The site posed a problem of mixed chemistry: aromatic side chains lay among glutamines, lysines and glutamates on a largely helical surface, next to a loop at the N-terminus. A binder had to cover the nonpolar parts while supplying partners for the polar groups it buried.

The target was a Vacuole morphology and inheritance protein 14 domain-containing protein from Rozella allomycis, possibly one domain of it: MASEQQVLFKNLSDKLYEKRKIAAIEVERSVKDMWQNRDIAKIKQTIEYLSQEFAFSVFPNSRNGGLIGLAAVAIAMGEVIS

The starting binder was a nanobody: QVKLQESGGGLVQPGESLTLSCAVSVRFFSFVTLGWYRQAPGKQREMVASISIGGDTNYLDSVKGRFTVSRDNTKNTVKLQMNSLKPEDTAIYYCNANSIRGGREYDYWGQGTQVTVSS

Co-folded model of the target and the binder:
Amino acid sequence: MASEQQVLFKNLSDKLYEKRKIAAIEVERSVKDMWQNRDIAKIKQTIEYLSQEFAFSVFPNSRNGGLIGLAAVAIAMGEVIS
Amino acid sequence: QVKLQESGGGLVQPGESLTLSCAVSVRFFSFVTLGWYRQAPGKQREMVASISIGGDTNYLDSVKGRFTVSRDNTKNTVKLQMNSLKPEDTAIYYCNANSIRGGREYDYWGQGTQVTVSS
Repeated sequence: MASEQQVLFKNLSDKLYEKRKIAAIEVERSVKDMWQNRDIAKIKQTIEYLSQEFAFSVFPNSRNGGLIGLAAVAIAMGEVIS
Repeated sequence: QVKLQESGGGLVQPGESLTLSCAVSVRFFSFVTLGWYRQAPGKQREMVASISIGGDTNYLDSVKGRFTVSRDNTKNTVKLQMNSLKPEDTAIYYCNANSIRGGREYDYWGQGTQVTVSS
């Protein structure tokens, strides 16, 4: 039952660097796709989701995943806006 | 608190159709994977249909072409359209939501709705 996006959000907080790296690349791709489809609301929801459900967690791996995911969003937005 | 409420079950004759609906009270519904499971008496609970965050669907082989799962992210609902119902489809149908929070997986279940297909 795991979807590609479900696996990506699990892997953002994985203890293995390679899984976190792959997940971050997929977040960048997802945000660029959202921009191409003019789905700005989904980009905002993604930022809120990563912030509230990851970056503000009491668990260190969860916080790390949130920060990695938010950085990936920022990189993607910097590329498509510039 | 996450809450799932199924509706739409009932008694039908073979060949008829039924639509199940599930209202899901969860934060960030758009980031939740949704599914329908069923359990017939004396059997283990089995996955019938799932719909991913991105809208991709997956089905139990025996229901493919007859059942369709869909989601409405504005109403926070997931539905199961069941066509060409057979007595073998008789079961309690459960709504399921799978949430990823901080990289951890959480499953939530409704109480279930009875579907009975008479012979």

Residues are numbered sequentially along each chain, not by an antibody scheme, and changes always refer to the binder. All structures and effects described here were computed, and none was measured. Each candidate was made from, and compared with, the best design so far, called the incumbent.

The first candidate was T33G/S52Q/I53Q/G102K. Thr33 in CDR1 had hydrogen-bonded to target Gln6. In CDR2, Ser52 had grazed target Ser3, and Ile53 had rested against target Gln5 and Phe9. The backbone of Gly102 in CDR3 had bonded to target Glu53 and Ser62. Predicted binding was reduced, and no reliable pose emerged. Lost hydrogen bonding or nonpolar cover may have contributed, but the four changes could not be separated.

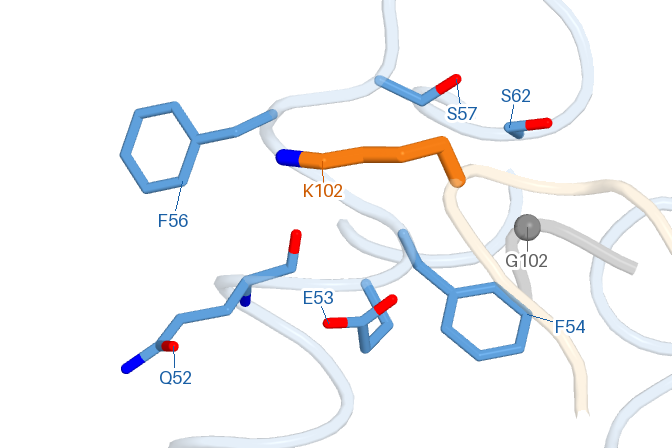
G102K is overlaid on the earlier pose near target Glu53 and Ser62, with the old side chain gray, the new one orange and target residues blue. Here and below, any dashes link polar atoms that lie close in one sampled model; some don't hold up in repeat predictions, and the text doesn't count them.

F31I/T33V/I100V/E105S altered Thr33 along with Phe31 in CDR1, which had lain against target Phe9, Lys42, Gln45, Thr46 and Tyr49. In CDR3, Ile100 had contacted target Gln6, Phe9, Lys10 and Tyr49, and Glu105 had formed a salt bridge with target Lys10. The set was computed to be strongly unfavorable. With its placement uncertain, no single change could be blamed.

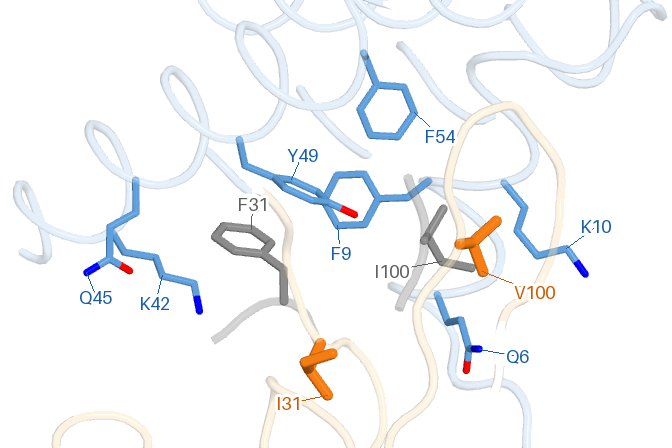
I100V and F31I are overlaid on the earlier pose beside target Gln6, Phe9, Lys10 and Tyr49.

T33V alone replaced the hydroxyl that had bonded to target Gln6 with a methyl group. This was predicted to weaken binding. Valine still touched that glutamine, but the hydrogen bond was gone, and a new salt bridge from binder Arg101 to target Glu53 did not compensate. Since the two side chains are similar in shape, the hydroxyl probably mattered.

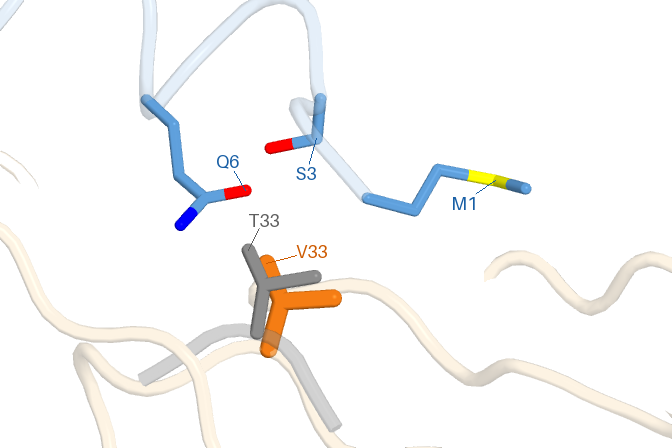
T33V is shown with target Met1, Ser3 and Gln6.

I53M/G54I changed two CDR2 neighbors: Ile53, against target Gln5 and Phe9, and Gly54, at the fringe of target Gln5. Predicted binding was improved, and this candidate became the incumbent. Met53 kept both contacts, while Ile54 settled against target Gln5. Binder Thr33 also gained a hydrogen bond to target Ser3, and binder Asn98 reached target Met1. Fuller cover of this helix was a plausible cause, though neither change was tested alone.

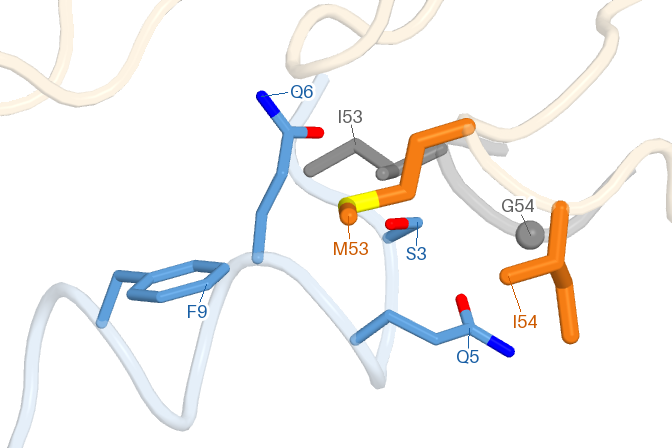
I53M and G54I are shown with target Ser3, Gln5, Gln6 and Phe9.

S30K replaced a CDR1 serine that had hydrogen-bonded to target Gln45 and, through its backbone, to target Lys42. It was predicted to be highly deleterious, leaving no dependable pose. A long, positive side chain probably suited this spot poorly, since it removed the hydroxyl and brought like charges together.

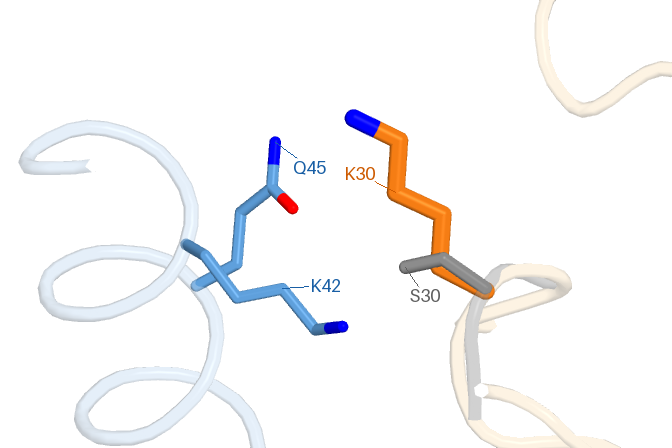
S30K is shown near target Lys42 and Gln45.

N98S/I100R/G102R/D107H reworked CDR3. Asn98 had touched target Met1 and Ala2, with a backbone bond to target Gln6. Ile100 had lain by target Phe9 and Lys10, Gly102 had bonded to target Glu53 and Ser62, and Asp107 had brushed target Met1. Predicted binding was sharply reduced, and the binder could not be placed with confidence. Two arginines may have crowded a closely fitted loop, one of them beside the target's lysine.

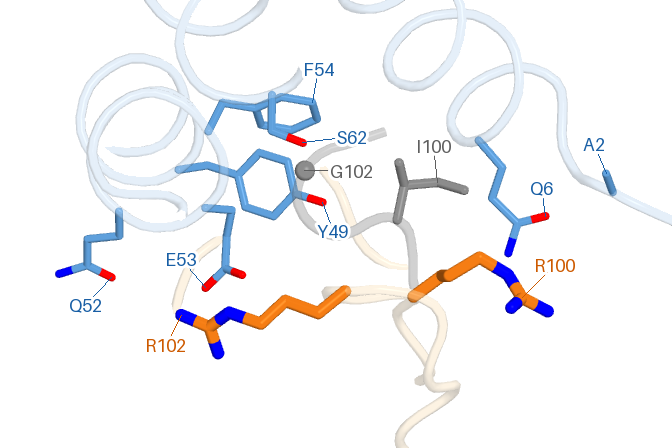
I100R and G102R are shown with target Gln6, Tyr49, Glu53 and Ser62.

G55D added a carboxylate at a CDR2 position that had made no lasting contact with the target. The change was predicted to be neutral and was not kept. Aspartate found no steady partner either, which suggested that this position lay outside the interface.

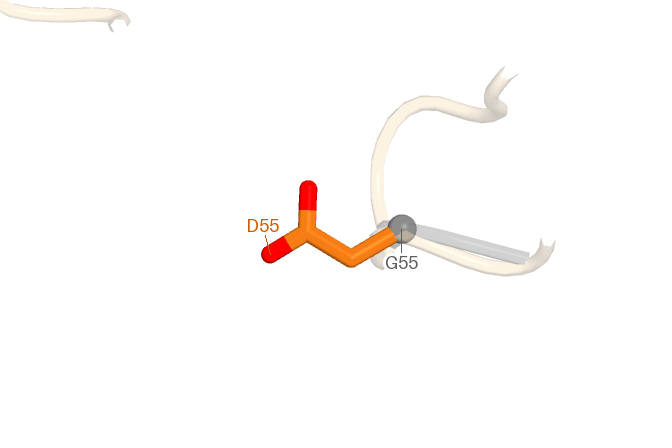
G55D is shown with no target residue close enough to draw.

V32H/N98M changed Val32 in CDR1, only marginally in contact with target Gln6, and Asn98, which had met target Met1, Ala2 and Gln6. The pair was computed to be very unfavorable, and no convincing complex formed. Histidine may have disturbed CDR1, or methionine may have fitted the target's N-terminus poorly.

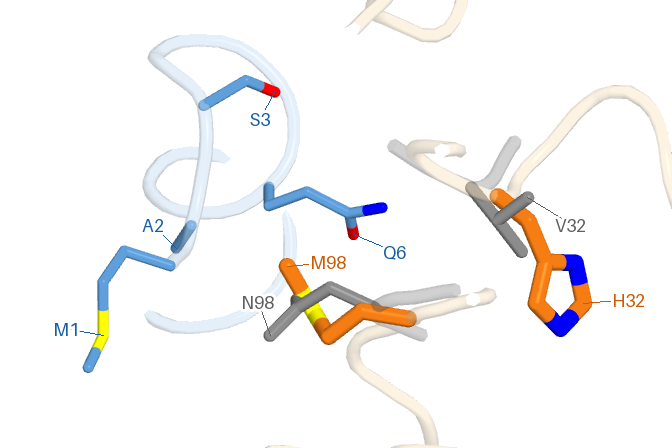
N98M and V32H are shown with target Met1, Ala2, Ser3 and Gln6.

In F28V/M53I/R104E/E105T, Phe28 of CDR1 had spanned target Glu48, Tyr49, Gln52 and Glu53, and Met53 had covered target Gln5 and Phe9. Arg104 in CDR3 had skimmed target Phe59, while Glu105 had bonded to target Ala2 and Lys10. The combination was predicted to weaken binding greatly and gave no trustworthy pose. Losing the broad aromatic ring and the salt bridge were the likeliest causes, though neither was isolated.

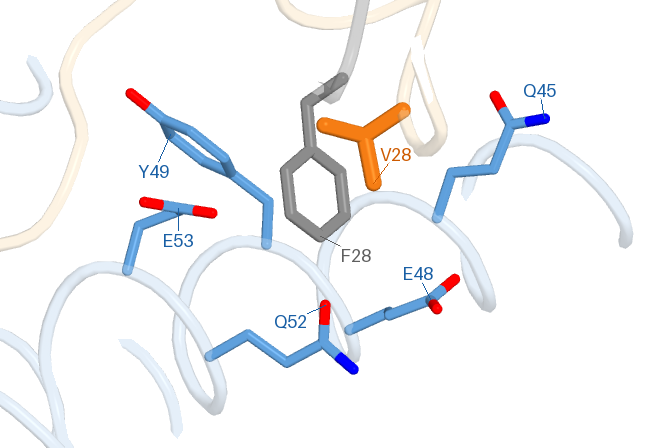
F28V is shown with target Glu48, Tyr49, Gln52 and Glu53.

F31W/T33W/N98V/I100D changed four residues that had all contacted target Gln6. Phe31 and Ile100 had also shared target Phe9 and Tyr49, Thr33 had bonded to target Ser3, and Asn98 had touched target Met1 and Ala2. Predicted binding was heavily reduced, with the pose unresolved. Two tryptophans may have been too bulky, and aspartate would have been costly to bury beside aromatic rings.

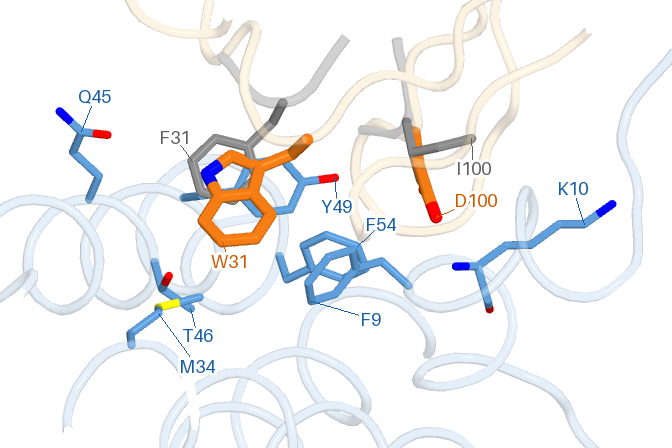
F31W and I100D are shown with target Phe9, Lys10, Thr46 and Tyr49.

I100V alone trimmed one carbon from a side chain that had met target Gln6, Phe9 and Lys10, at a position whose backbone bonded to target Tyr49. It was predicted to be strongly beneficial and was carried forward. Valine gave up target Phe9 but kept the rest. The backbone bond to target Ser62 moved from binder Gly102 to Gly103, and binder Glu105 came against target Ala2. The smaller residue may have let CDR3 seat better, a benefit hidden when it had accompanied F31I/T33V/E105S.

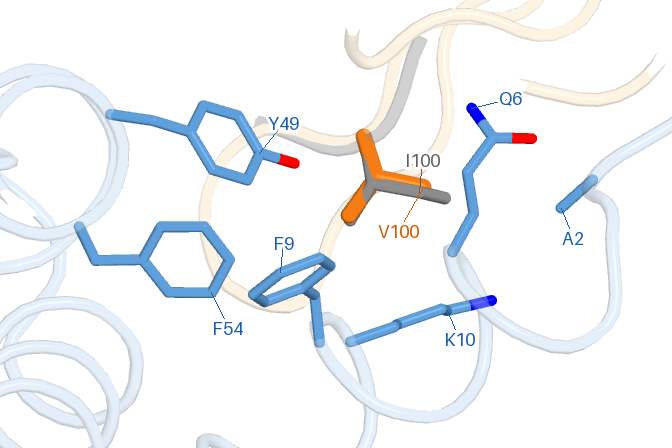
I100V is shown with target Gln6, Phe9, Lys10 and Tyr49.

V32L lengthened the CDR1 residue at the edge of target Gln6. Predicted binding was essentially unchanged, so the incumbent stayed. Leucine remained just as peripheral, which probably explained the tolerance. The salt bridge from binder Arg27 to target Glu53 disappeared without evident cost.

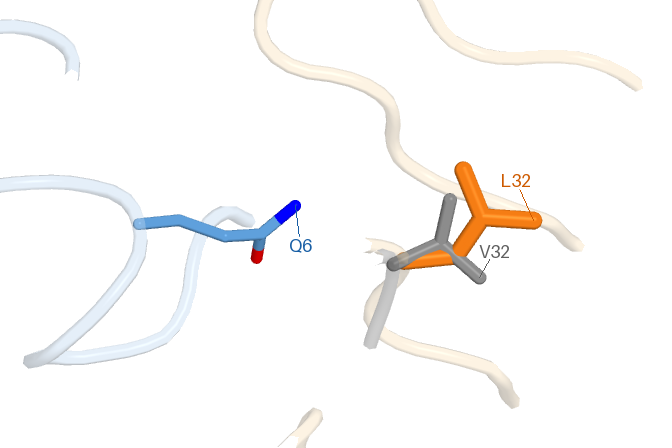
V32L is shown beside target Gln6.

S52Y/S99D replaced two serines with only glancing contacts, Ser52 with target Ser3 and Gln5, and Ser99 in CDR3 with target Gln6. The pair was computed to be markedly unfavorable, and no firm placement was found. Such faint contacts did not explain the loss, although there may have been too little room for a ring or a charge.

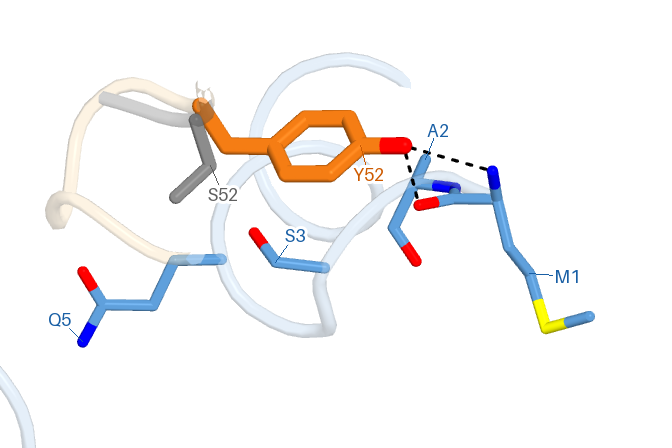
S52Y is shown near target Met1, Ala2, Ser3 and Gln5.

F31I alone removed the ring that had lain among target Phe9, Gln45, Thr46 and Tyr49, at a position with a backbone bond to target Gln6. Predicted binding was drastically reduced, and the pose became uncertain. Hydrophobicity alone evidently did not suffice: branched isoleucine probably could not reproduce the flat ring's fit. This change might by itself have accounted for the earlier loss with F31I/T33V/I100V/E105S.

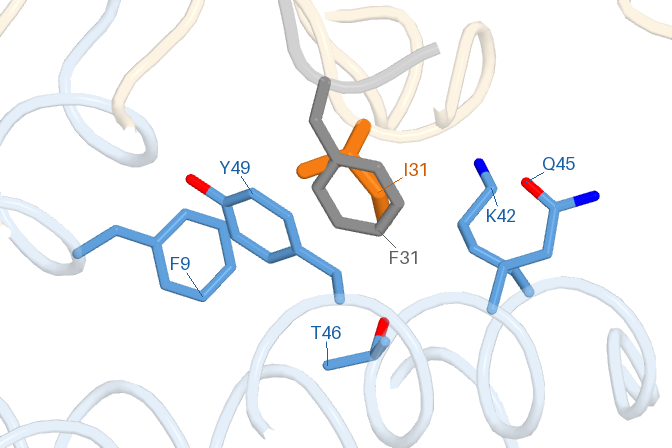
F31I is shown with target Phe9, Gln45, Thr46 and Tyr49.

R27V/F28L/G102S/E105R changed three residues around target Glu53: Arg27 in CDR1 had paired with it and bonded to target Gln52, Phe28 had rested on it, and Gly102 had bonded to its backbone. Glu105 had engaged target Ala2 and Lys10. The set was predicted to be severely deleterious, with no credible pose. Removing two salt bridges and a ring, while facing the target's lysine with arginine, offered several possible causes.

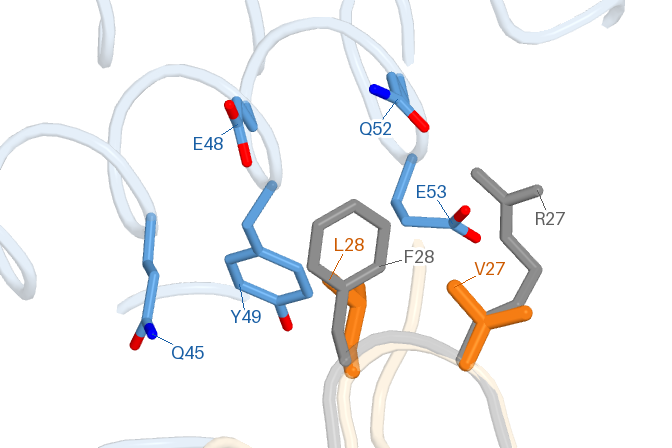
F28L and R27V are overlaid on the earlier pose near target Glu48, Tyr49, Gln52 and Glu53.

S52V/M53F altered Ser52, at the margin of target Ser3 and Gln5, and Met53, against target Gln5 and Phe9. It was predicted to weaken binding substantially. The binder shifted: Val52 met target Gln6, and Phe53 reached target Leu8, Phe9, Ser30 and Lys42. Hydrogen bonds from binder Phe31 to target Gln6 and from binder Thr33 to target Ser3 were lost. The added bulk seemed to have won new contacts by displacing better ones.

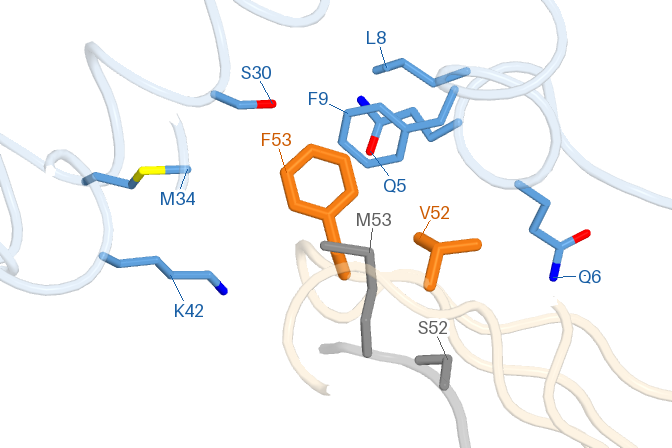
M53F and S52V are shown with target Gln6, Leu8, Phe9, Ser30 and Lys42.

S52D/R104K changed the same serine and Arg104, which by then rested against target Phe59. Predicted binding was much reduced. Asp52 touched target Ser3, Lys104 held no steady contact, and binder Thr33 lost its bond to the backbone of target Ser3. Aspartate may have disturbed that polar network, though the lost contact with the target's ring could also have contributed.

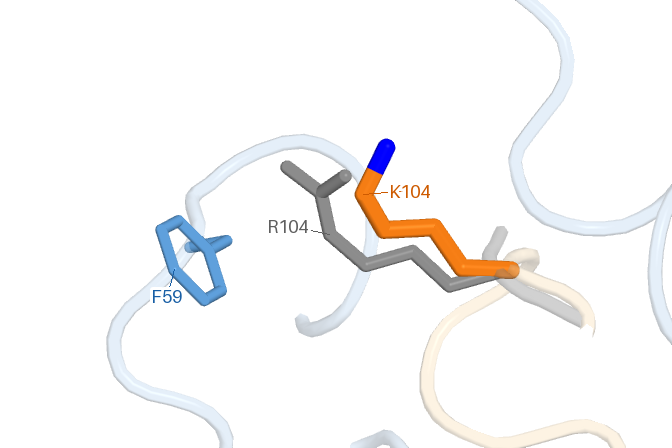
R104K is shown with target Phe59.

In V32L/N98H/G103A/R104E, Val32 had grazed target Gln6, and Asn98 had contacted target Met1, Ala2 and Gln6. The backbone of Gly103 had bonded to target Ser62, and Arg104 had touched target Phe59. The set was computed to be favorable and became the incumbent. All those contacts persisted, and His98 added a hydrogen bond to the backbone of target Met1, while binder Glu105 lost touch with target Ala2. The new bond was a plausible source of the gain, and V32L had been neutral alone, but the credit could not be assigned.

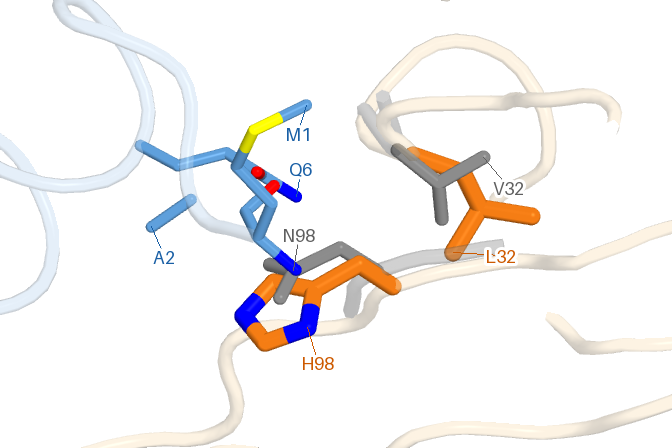
N98H and V32L are shown with target Met1, Ala2 and Gln6.

S50T/S52N/E104D/D107N made four conservative changes. Ser50 in CDR2 had lacked a steady contact, Ser52 had skirted target Ser3 and Gln5, Glu104 had lain against target Phe59, and Asp107 had only brushed target Met1. The candidate was predicted to be strongly deleterious and had no reliable pose. The contacts explained little, although every candidate that replaced Ser52 had been computed to be unfavorable.

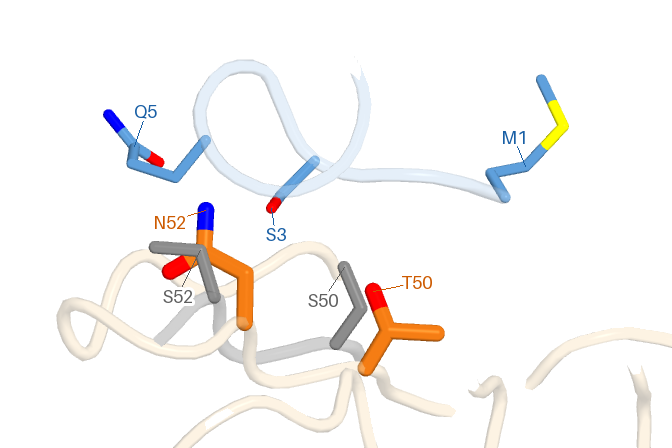
S52N and S50T are shown near target Met1, Ser3 and Gln5.

The best design overall carried V32L/I53M/G54I/N98H/I100V/G103A/R104E. Its interface was modelled with confidence, and its predicted binding was greatly improved over the start: QVKLQESGGGLVQPGESLTLSCAVSVRFFSFLTLGWYRQAPGKQREMVASISMIGDTNYLDSVKGRFTVSRDNTKNTVKLQMNSLKPEDTAIYYCNAHSVRGAEEYDYWGQGTQVTVSS

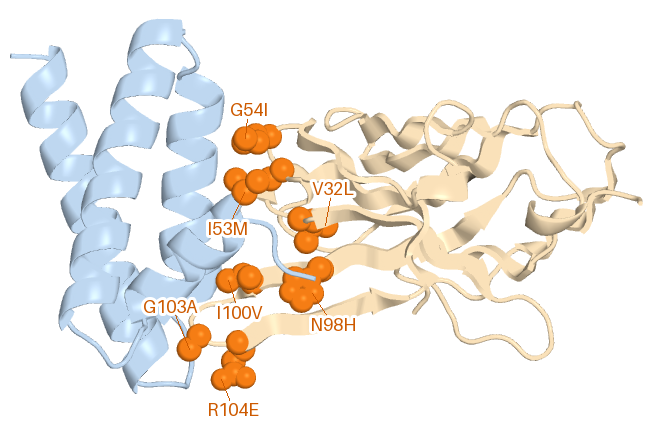
The whole final complex is shown with the target pale blue, the binder pale orange and side chains that differ from the start as orange spheres.

The predictions favored an interface built around target Gln6, Phe9 and Tyr49. The clearest evidence came from single changes, which supported phenylalanine at binder position 31, a small hydroxyl-bearing residue at 30 and 33, and valine over isoleucine at 100. Binder position 32 accepted leucine, and 55 accepted aspartate, without predicted gain.

Evidence from combined changes was less certain. It favored flexible methionine at binder position 53 with isoleucine at 54 to cover target Gln5 and Phe9, and histidine at 98 to engage the target's N-terminus. It also supported keeping binder Phe28 against target Tyr49, binder Arg27 near target Glu53, and binder Glu105 opposite target Lys10. The CDR3 tip was best left small at 102 and 103, where its backbone bonded to target Glu53 and Ser62, while arginine or glutamate at 104 could reach target Phe59.

The predictions argued against lysine at binder position 30, isoleucine at 31 and loss of the hydroxyl at 33. More tentatively, they discouraged charge at 100, bulky rings at 31, 33 or 53 beyond the existing phenylalanine, and any enlargement of binder Ser52, however slight its contacts appeared.